# Designing a minibinder against an Anaerotignum DUF402 domain-containing protein

Target sequence: MGCAASEGKIQPWHFLLFLNKKKELVYYYCDIIETAYLKAENAYIFTDLLADVIIHPDGAVEVVDLGELSDALEDGSITEREIKLALRNLDSLLQVIYSGGLPEMIHFMEEKV

Starting binder sequence: QEEEEEDEELLERVKAFKKRYKKWIIILEEDDDGELKPRVILMADENEKEEVVEDEDEDEDLIVLFNPLVDKDGDVIVLPFKIPLKDIKKVKQ

Structure prediction before any mutation:
């Protein structure tokens, strides 16, 4: 089942892998994003929706910066549409993690480094 | 320990980097061998753009997996891209 896209759907997060000076993996950092595809340029635009999930090597999961999301709504730097999207995309990621999908995700990512 | 403090500092640097570059533009181009290669452009605003160039000699790397991407044949691909940590700067308020 893997990470295959389902008919025009783009996974609403991407992974950043942090390597230290010894080239050891320190964290998995998942950005919650909105994706746009520009067909003429064959280009993707990823827009950060301010919510992030940190996955530690021992499997611990942290959802971070939810306060920043609230502040952004209050000061108008993020719209209600964007906040709803951020919450839906975060929920989607957490459902994968909660349902036991985290080990498979980590294994897949480790194969690509 | 000192290692945990160093890792927390790295995390703060990446958070500042992400706050500065809210949009990432990934252009997929074929090289001479027909393989898709990403050009990564970090965008702080419409007038502040910086193209990332991979450097094989870096001490520390941030590896980004752009997933899922779809090639011209409809196949899902994953394109790892290394951002040298020396290019990640703390953004001050």

All structures and binding effects described here are computed predictions, not measurements.

## 1. What do I26→V, E60→G, D61→M and V76→P do together?

The mutant ranks about level with the starting design, which remains the incumbent, or best so far. In the binder's first strand, V26 keeps isoleucine's backbone hydrogen bond to target Y44 and its packing on F46. In a binder loop, G60 loosens contact with target K21, while M61 gains a backbone bond to L19. In strand 5, P76 trades target A5 for F108. Gains and losses may cancel.

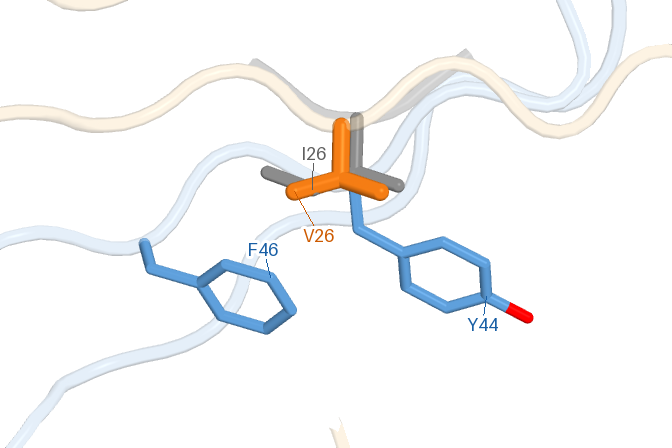
I26→V beside target Y44 and F46, with the old side chain gray, the new one orange and target residues blue. Here and below, any dashes link polar atoms that lie close in one sampled model; the text follows the consensus of the predictions, so the two can differ.

## 2. How do W24→Q, V64→I, F66→L and L69→V fare?

Predicted affinity increases, and this mutant becomes the incumbent. Q24 retains strand 1's backbone bond to target F46, and its polar side chain reaches H14.

Binder strand 4 appears to slip by one residue along the target. I64 leaves target L16 to pair with L17 and pack on L19 and V113. L66 leaves target F46 to pair with F15 and nestle against F15, L17, M109 and K112. V69 still touches target Y44. Aliphatic side chains plausibly suit this largely hydrophobic surface, but no single mutation can take the credit.

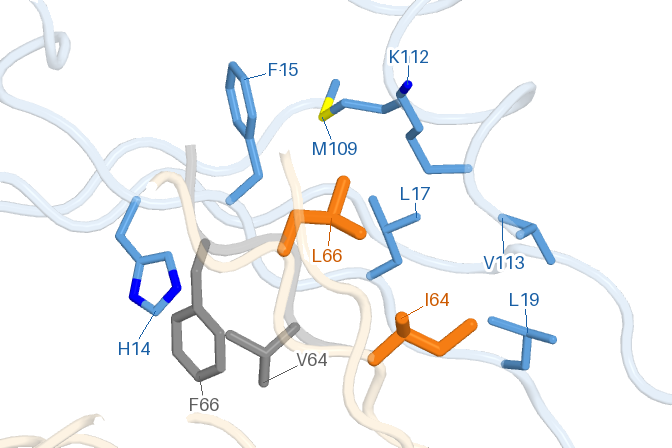
F66→L and V64→I with target H14, F15, L17, L19, M109, K112 and V113.

## 3. What follows from I25→F, L28→H, E60→W and I63→W?

The mutant ranks far worse, with no reliable binding arrangement. In the incumbent, strand 1's I25 only grazes the target, but L28 packs on target N42 and Y44, loop residue E60 bonds to target K23, and strand 4's I63 rests on L16 and F18. Large rings may crowd these sites, though the culprit is unresolved.

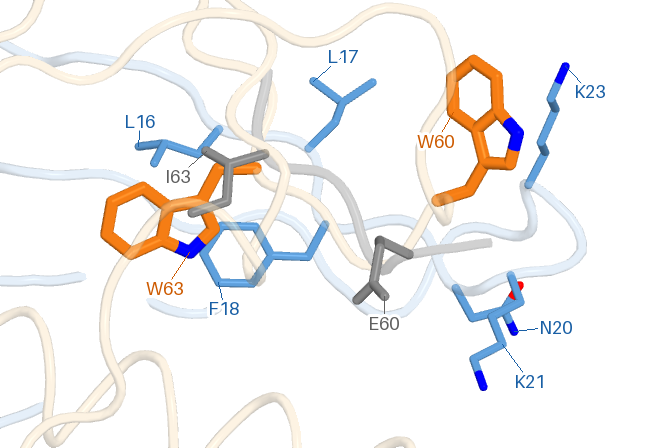
I63→W and E60→W near target L16, F18, K21 and K23.

## 4. What is the effect of L10→F, I25→V, L66→M and V78→L?

The ranking hardly moves, and the incumbent stays. In binder helix 1, F10 turns glancing contacts into packing on target F18, V26 and Y27. V25 meets target I45, and strand 5's L78 extends from F108 to M109 and K112. However, M66 gives up target K112, and helix 1 loses packing elsewhere. More hydrophobic contact is not automatically a net gain.

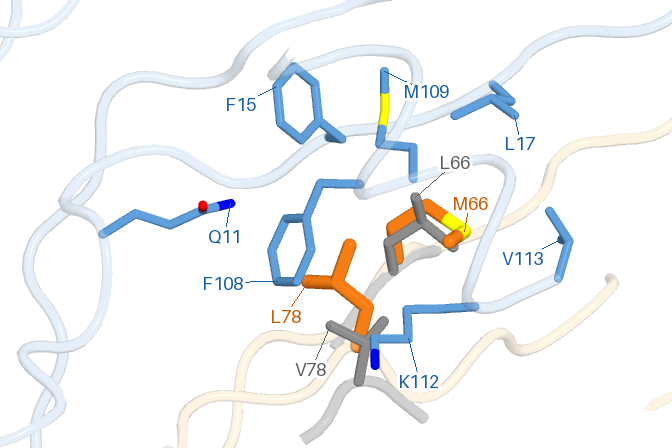
L66→M and V78→L near target F15, L17, F108, M109 and K112.

## 5. What happens with L65→N?

This mutation is predicted to destabilize the complex greatly. Asparagine in strand 4 still touches target L16, as leucine did, but a polar amide is probably a poor partner for that nonpolar side chain. Neighboring binder L66 also loses its bond to target H14 and its packing on K112.

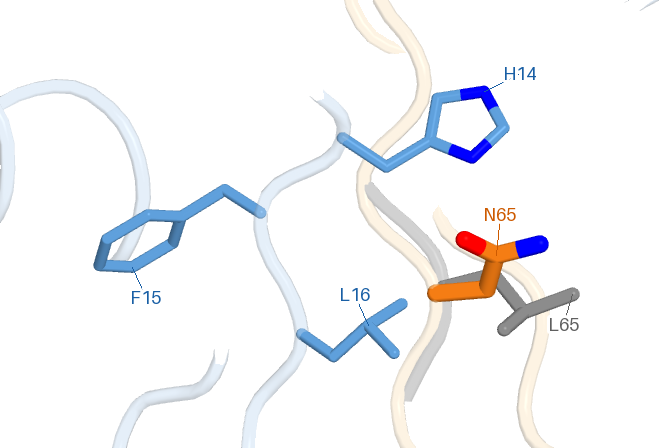
L65→N beside target H14, F15 and L16.

## 6. Where do L28→F, D61→E, I63→V and L66→D lead?

The calculation strongly disfavors them and finds no convincing placement for the binder. They alter L28 against target Y44, D61 against N20 and K21, and I63 against L16 and F18. D66 is a natural suspect, since it puts a charge where leucine lay among target F15, L17 and M109, but it is not tested alone.

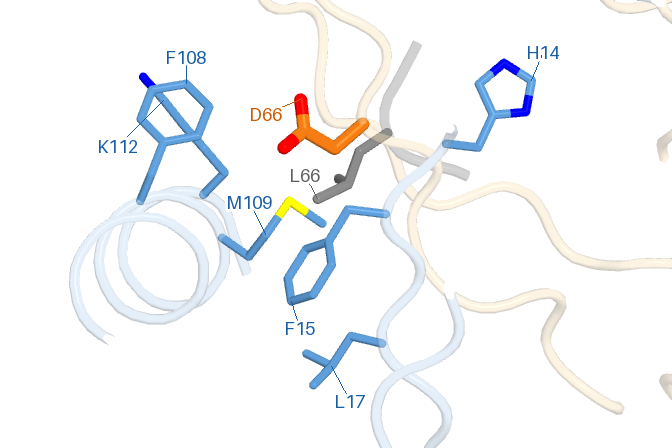
L66→D near target F15, L17, M109 and K112.

## 7. What do L10→W, K18→R, L62→D and I63→Q bring?

This is expected to be a much weaker binder, and its position on the target is uncertain. In the incumbent's helix 1, L10 makes little contact, while K18 forms salt bridges with target D31, D48 and D52. Arginine preserves that charge. D62 and Q63, however, remove strand 4's hydrophobic partners for target L19, L16 and F18, which may matter more.

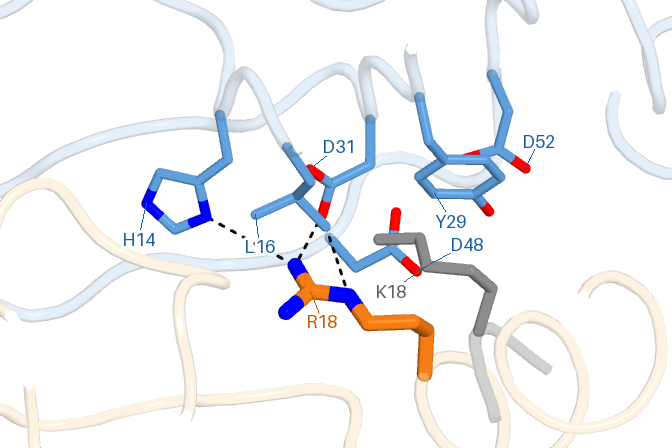
K18→R with target Y29, D31, D48 and D52.

## 8. How does the complex respond to Q24→H, I26→W, V70→D and P80→E?

Predicted affinity decreases. H24 and W26 preserve strand 1's backbone pairing and pack on target F46, but position 24 loses its bond to H14. In strand 4, D70 forfeits valine's packing on target S6 and I10 and its backbone bond to Y44. Strand 5's E80 gains target V113. The lost anchoring at position 70 could contribute to the decline.

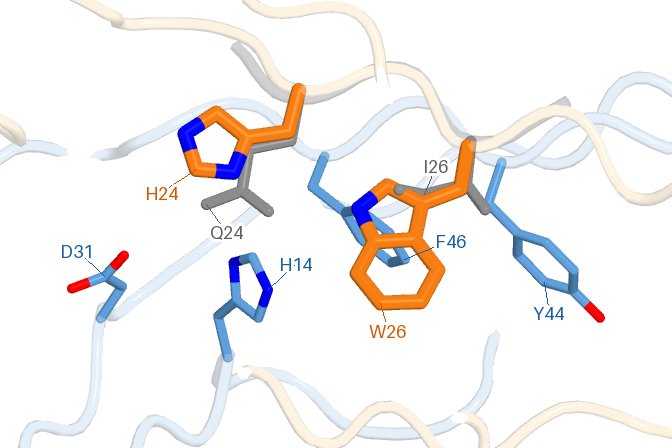
I26→W and Q24→H near target H14, Y44 and F46.

## 9. What does E60→L do alone?

It ranks far worse than the incumbent. The backbone of binder E60 hydrogen-bonds to target K23, whereas L60 scarcely reaches it, and binder D57 loses its bond to the same lysine. Glutamate may help hold this acidic loop beside the positive charge.

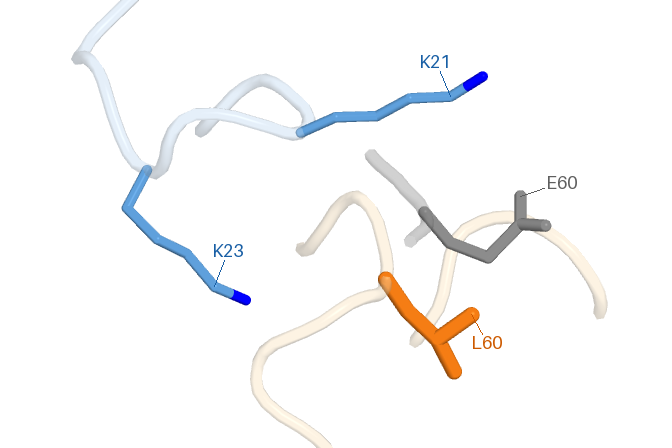
E60→L near target K21 and K23.

## 10. What changes with L28→Y?

The calculation disfavors it. Tyrosine keeps strand 1's backbone bonds to target N42 and still packs on Y44, but no longer on N42. The ring may fit less snugly than leucine, though such small contact changes explain little.

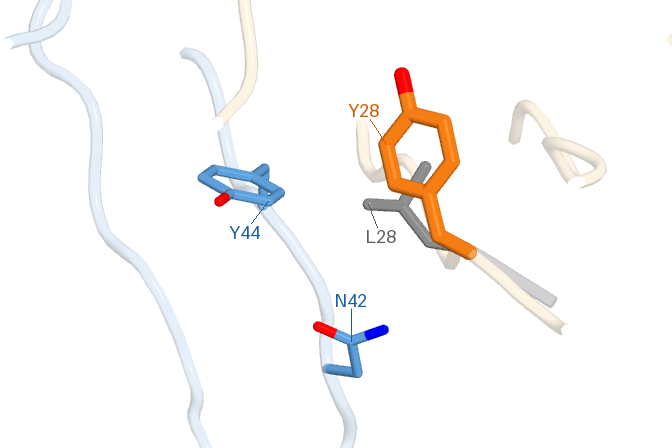
L28→Y beside target N42 and Y44.

## 11. How does L62→M compare?

Predicted affinity is essentially unchanged, so L62 stays. Methionine preserves strand 4's backbone pairing with target L19 but loses the packing against it. A flexible nonpolar replacement seems tolerable here.

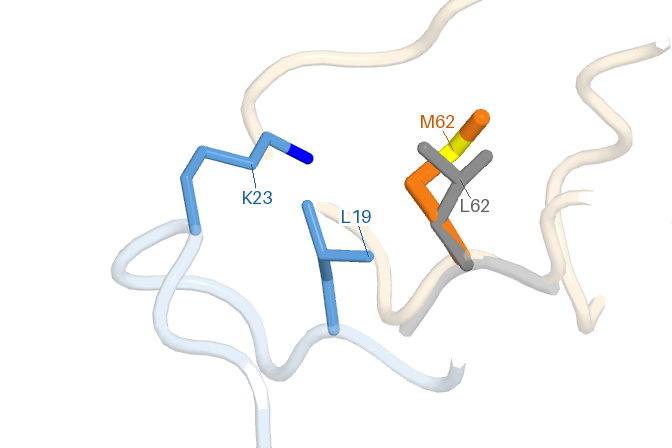
L62→M with target L19 and K23.

## 12. What comes of L65→S?

The mutant is expected to be a weaker binder. Serine swaps leucine's packing on target L16 for a hydrogen bond to H14. The penalty is smaller than with asparagine, but both results suggest that strand 4 needs a hydrophobic side chain here.

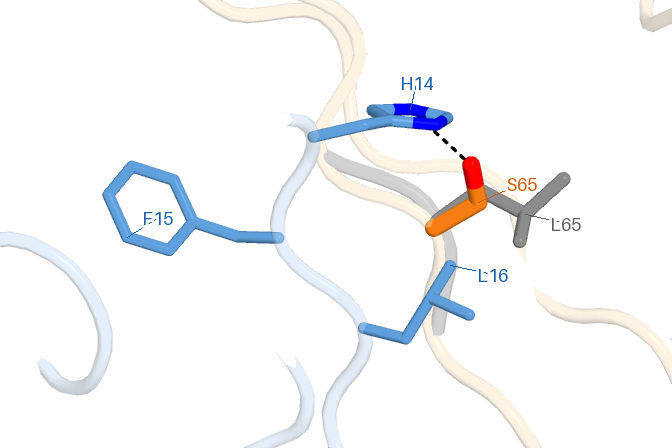
L65→S beside target H14, F15 and L16.

## 13. What is the result of E60→I?

Predicted affinity decreases sharply. As with leucine, binder loop residues 57 and 60 lose their bonds to target K23, and new packing by binder L65 and P68 does not compensate. Glycine was tolerated among other mutations in mutant 1, so bulky hydrophobic character may be the problem as much as lost charge.

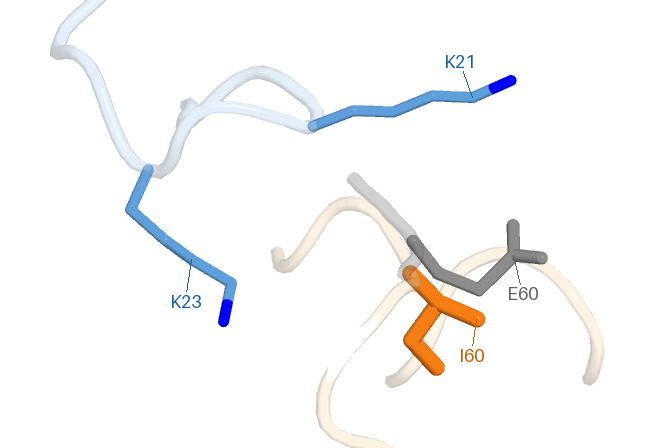
E60→I near target K21 and K23.

## 14. What difference does I63→L make?

It is predicted to stabilize the complex, and the mutant becomes the incumbent. Leucine packs on the same target residues as isoleucine, L16 and F18. Nearby, binder I64 gains packing on target L17, L65 on H14, and helix 2's L85 on F18. Moving the side chain's branch away from the backbone may let strand 4 settle better. Binder L66 loses its bond to target H14, so that bond appears dispensable.

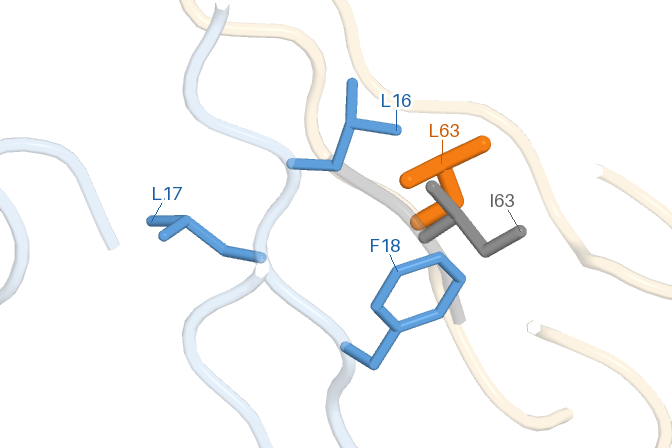
I63→L with target L16, L17 and F18.

## 15. How do V14→Y, I26→V, D59→P and N67→T perform?

Together they rank worse. In helix 1, Y14 gains target L16 and a hydrogen bond to D31 but leaves F18, and other helix contacts shift. V26 keeps its contacts, while loop residue P59 has no lasting one. In strand 4, T67 still touches target F46 but loses asparagine's bond to H14. Either that loss or the disturbed helix could be responsible.

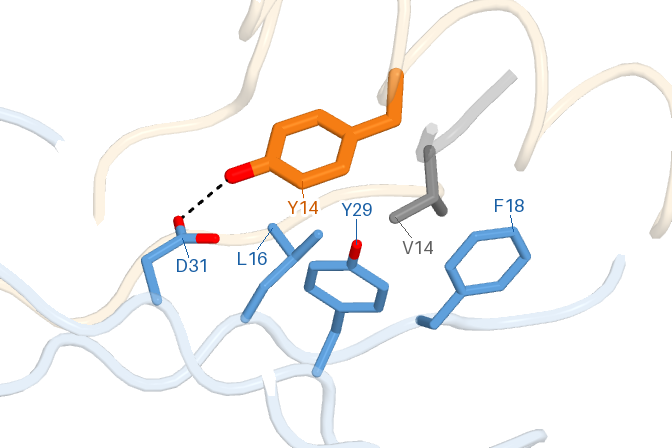
V14→Y among target L16, F18, Y29 and D31.

## 16. What about Q24→W, L62→Y, L66→F and V78→I?

The combination is predicted to destabilize the complex. W24 adds packing on target H14, Y62 reaches target K23, F66 exchanges K112 for V113, and I78 stays on F108. Backbone pairing survives at all the aromatic replacements, so the contacts give no clear cause; the rings may simply fit less well.

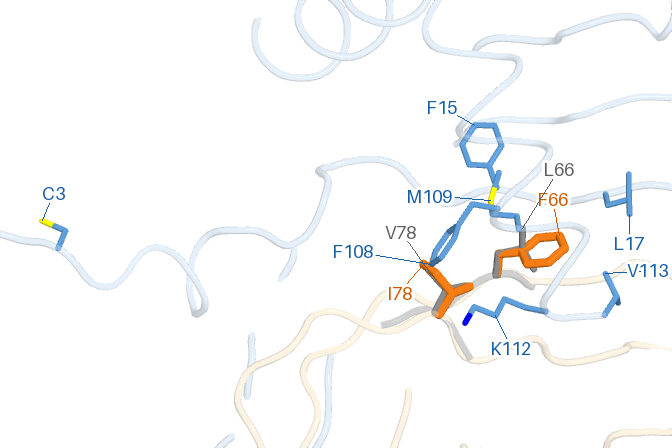
L66→F and V78→I near target F15, L17, F108, M109, K112 and V113.

## 17. What does L62→Y do by itself?

Predicted affinity decreases steeply. Tyrosine keeps the backbone bond to target L19 but loses the packing. Methionine did likewise without penalty, so the rigid ring may be disturbing its surroundings: binder D57 loses target K23, and helix 1 loses contacts with target V26 and Y27. The milder decline in mutant 16 suggests that context matters.

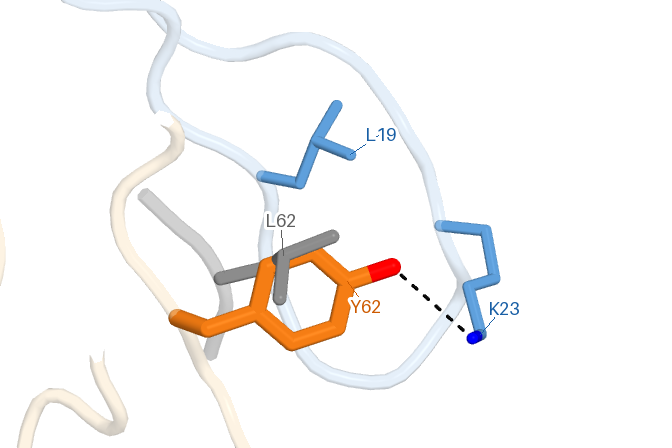
L62→Y with target L19 and K23.

## What this target wants

The best design carries W24→Q, V64→I, F66→L, L69→V and I63→L. It ranks far better than the start and has a confidently predicted interface.

Final binder sequence: QEEEEEDEELLERVKAFKKRYKKQIIILEEDDDGELKPRVILMADENEKEEVVEDEDEDEDLLILLNPVVDKDGDVIVLPFKIPLKDIKKVKQ

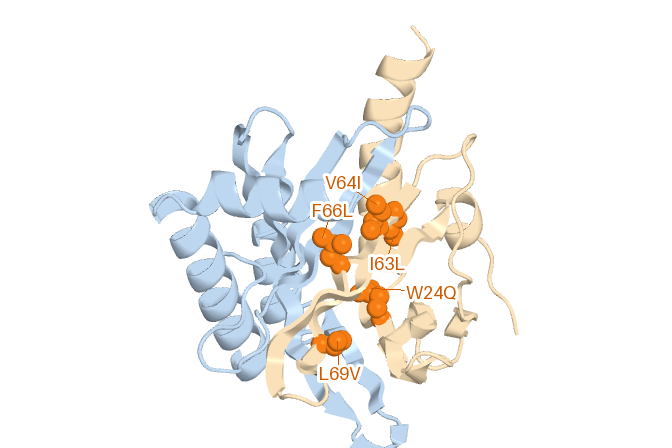
The final complex, with the target pale blue, the binder pale orange and side chains changed from the start as orange spheres.

The predictions favor a binder that pairs backbones with two target strands: binder 22, 24, 26 and 28 with target D48, F46, Y44 and N42, and binder 62, 64 and 66 with target L19, L17 and F15.

Across binder positions 62–66, they favor medium-sized aliphatic side chains. Leucine or methionine suits 62, leucine at 63 and 65 covers target L16, and I64 and L66 reach toward the target's C-terminal end. Leucine also suits 28, against target Y44.

Polar residues belong where they have partners: binder E60 by target K23, N67 by H14, and K18 by D31 and D48, although only E60 is tested alone.

The calculation disfavors asparagine or serine at binder position 65, leucine or isoleucine at 60, and tyrosine at 28 or 62. Charges at 62, 66 and 70 also look risky, though that evidence comes only from combined mutations.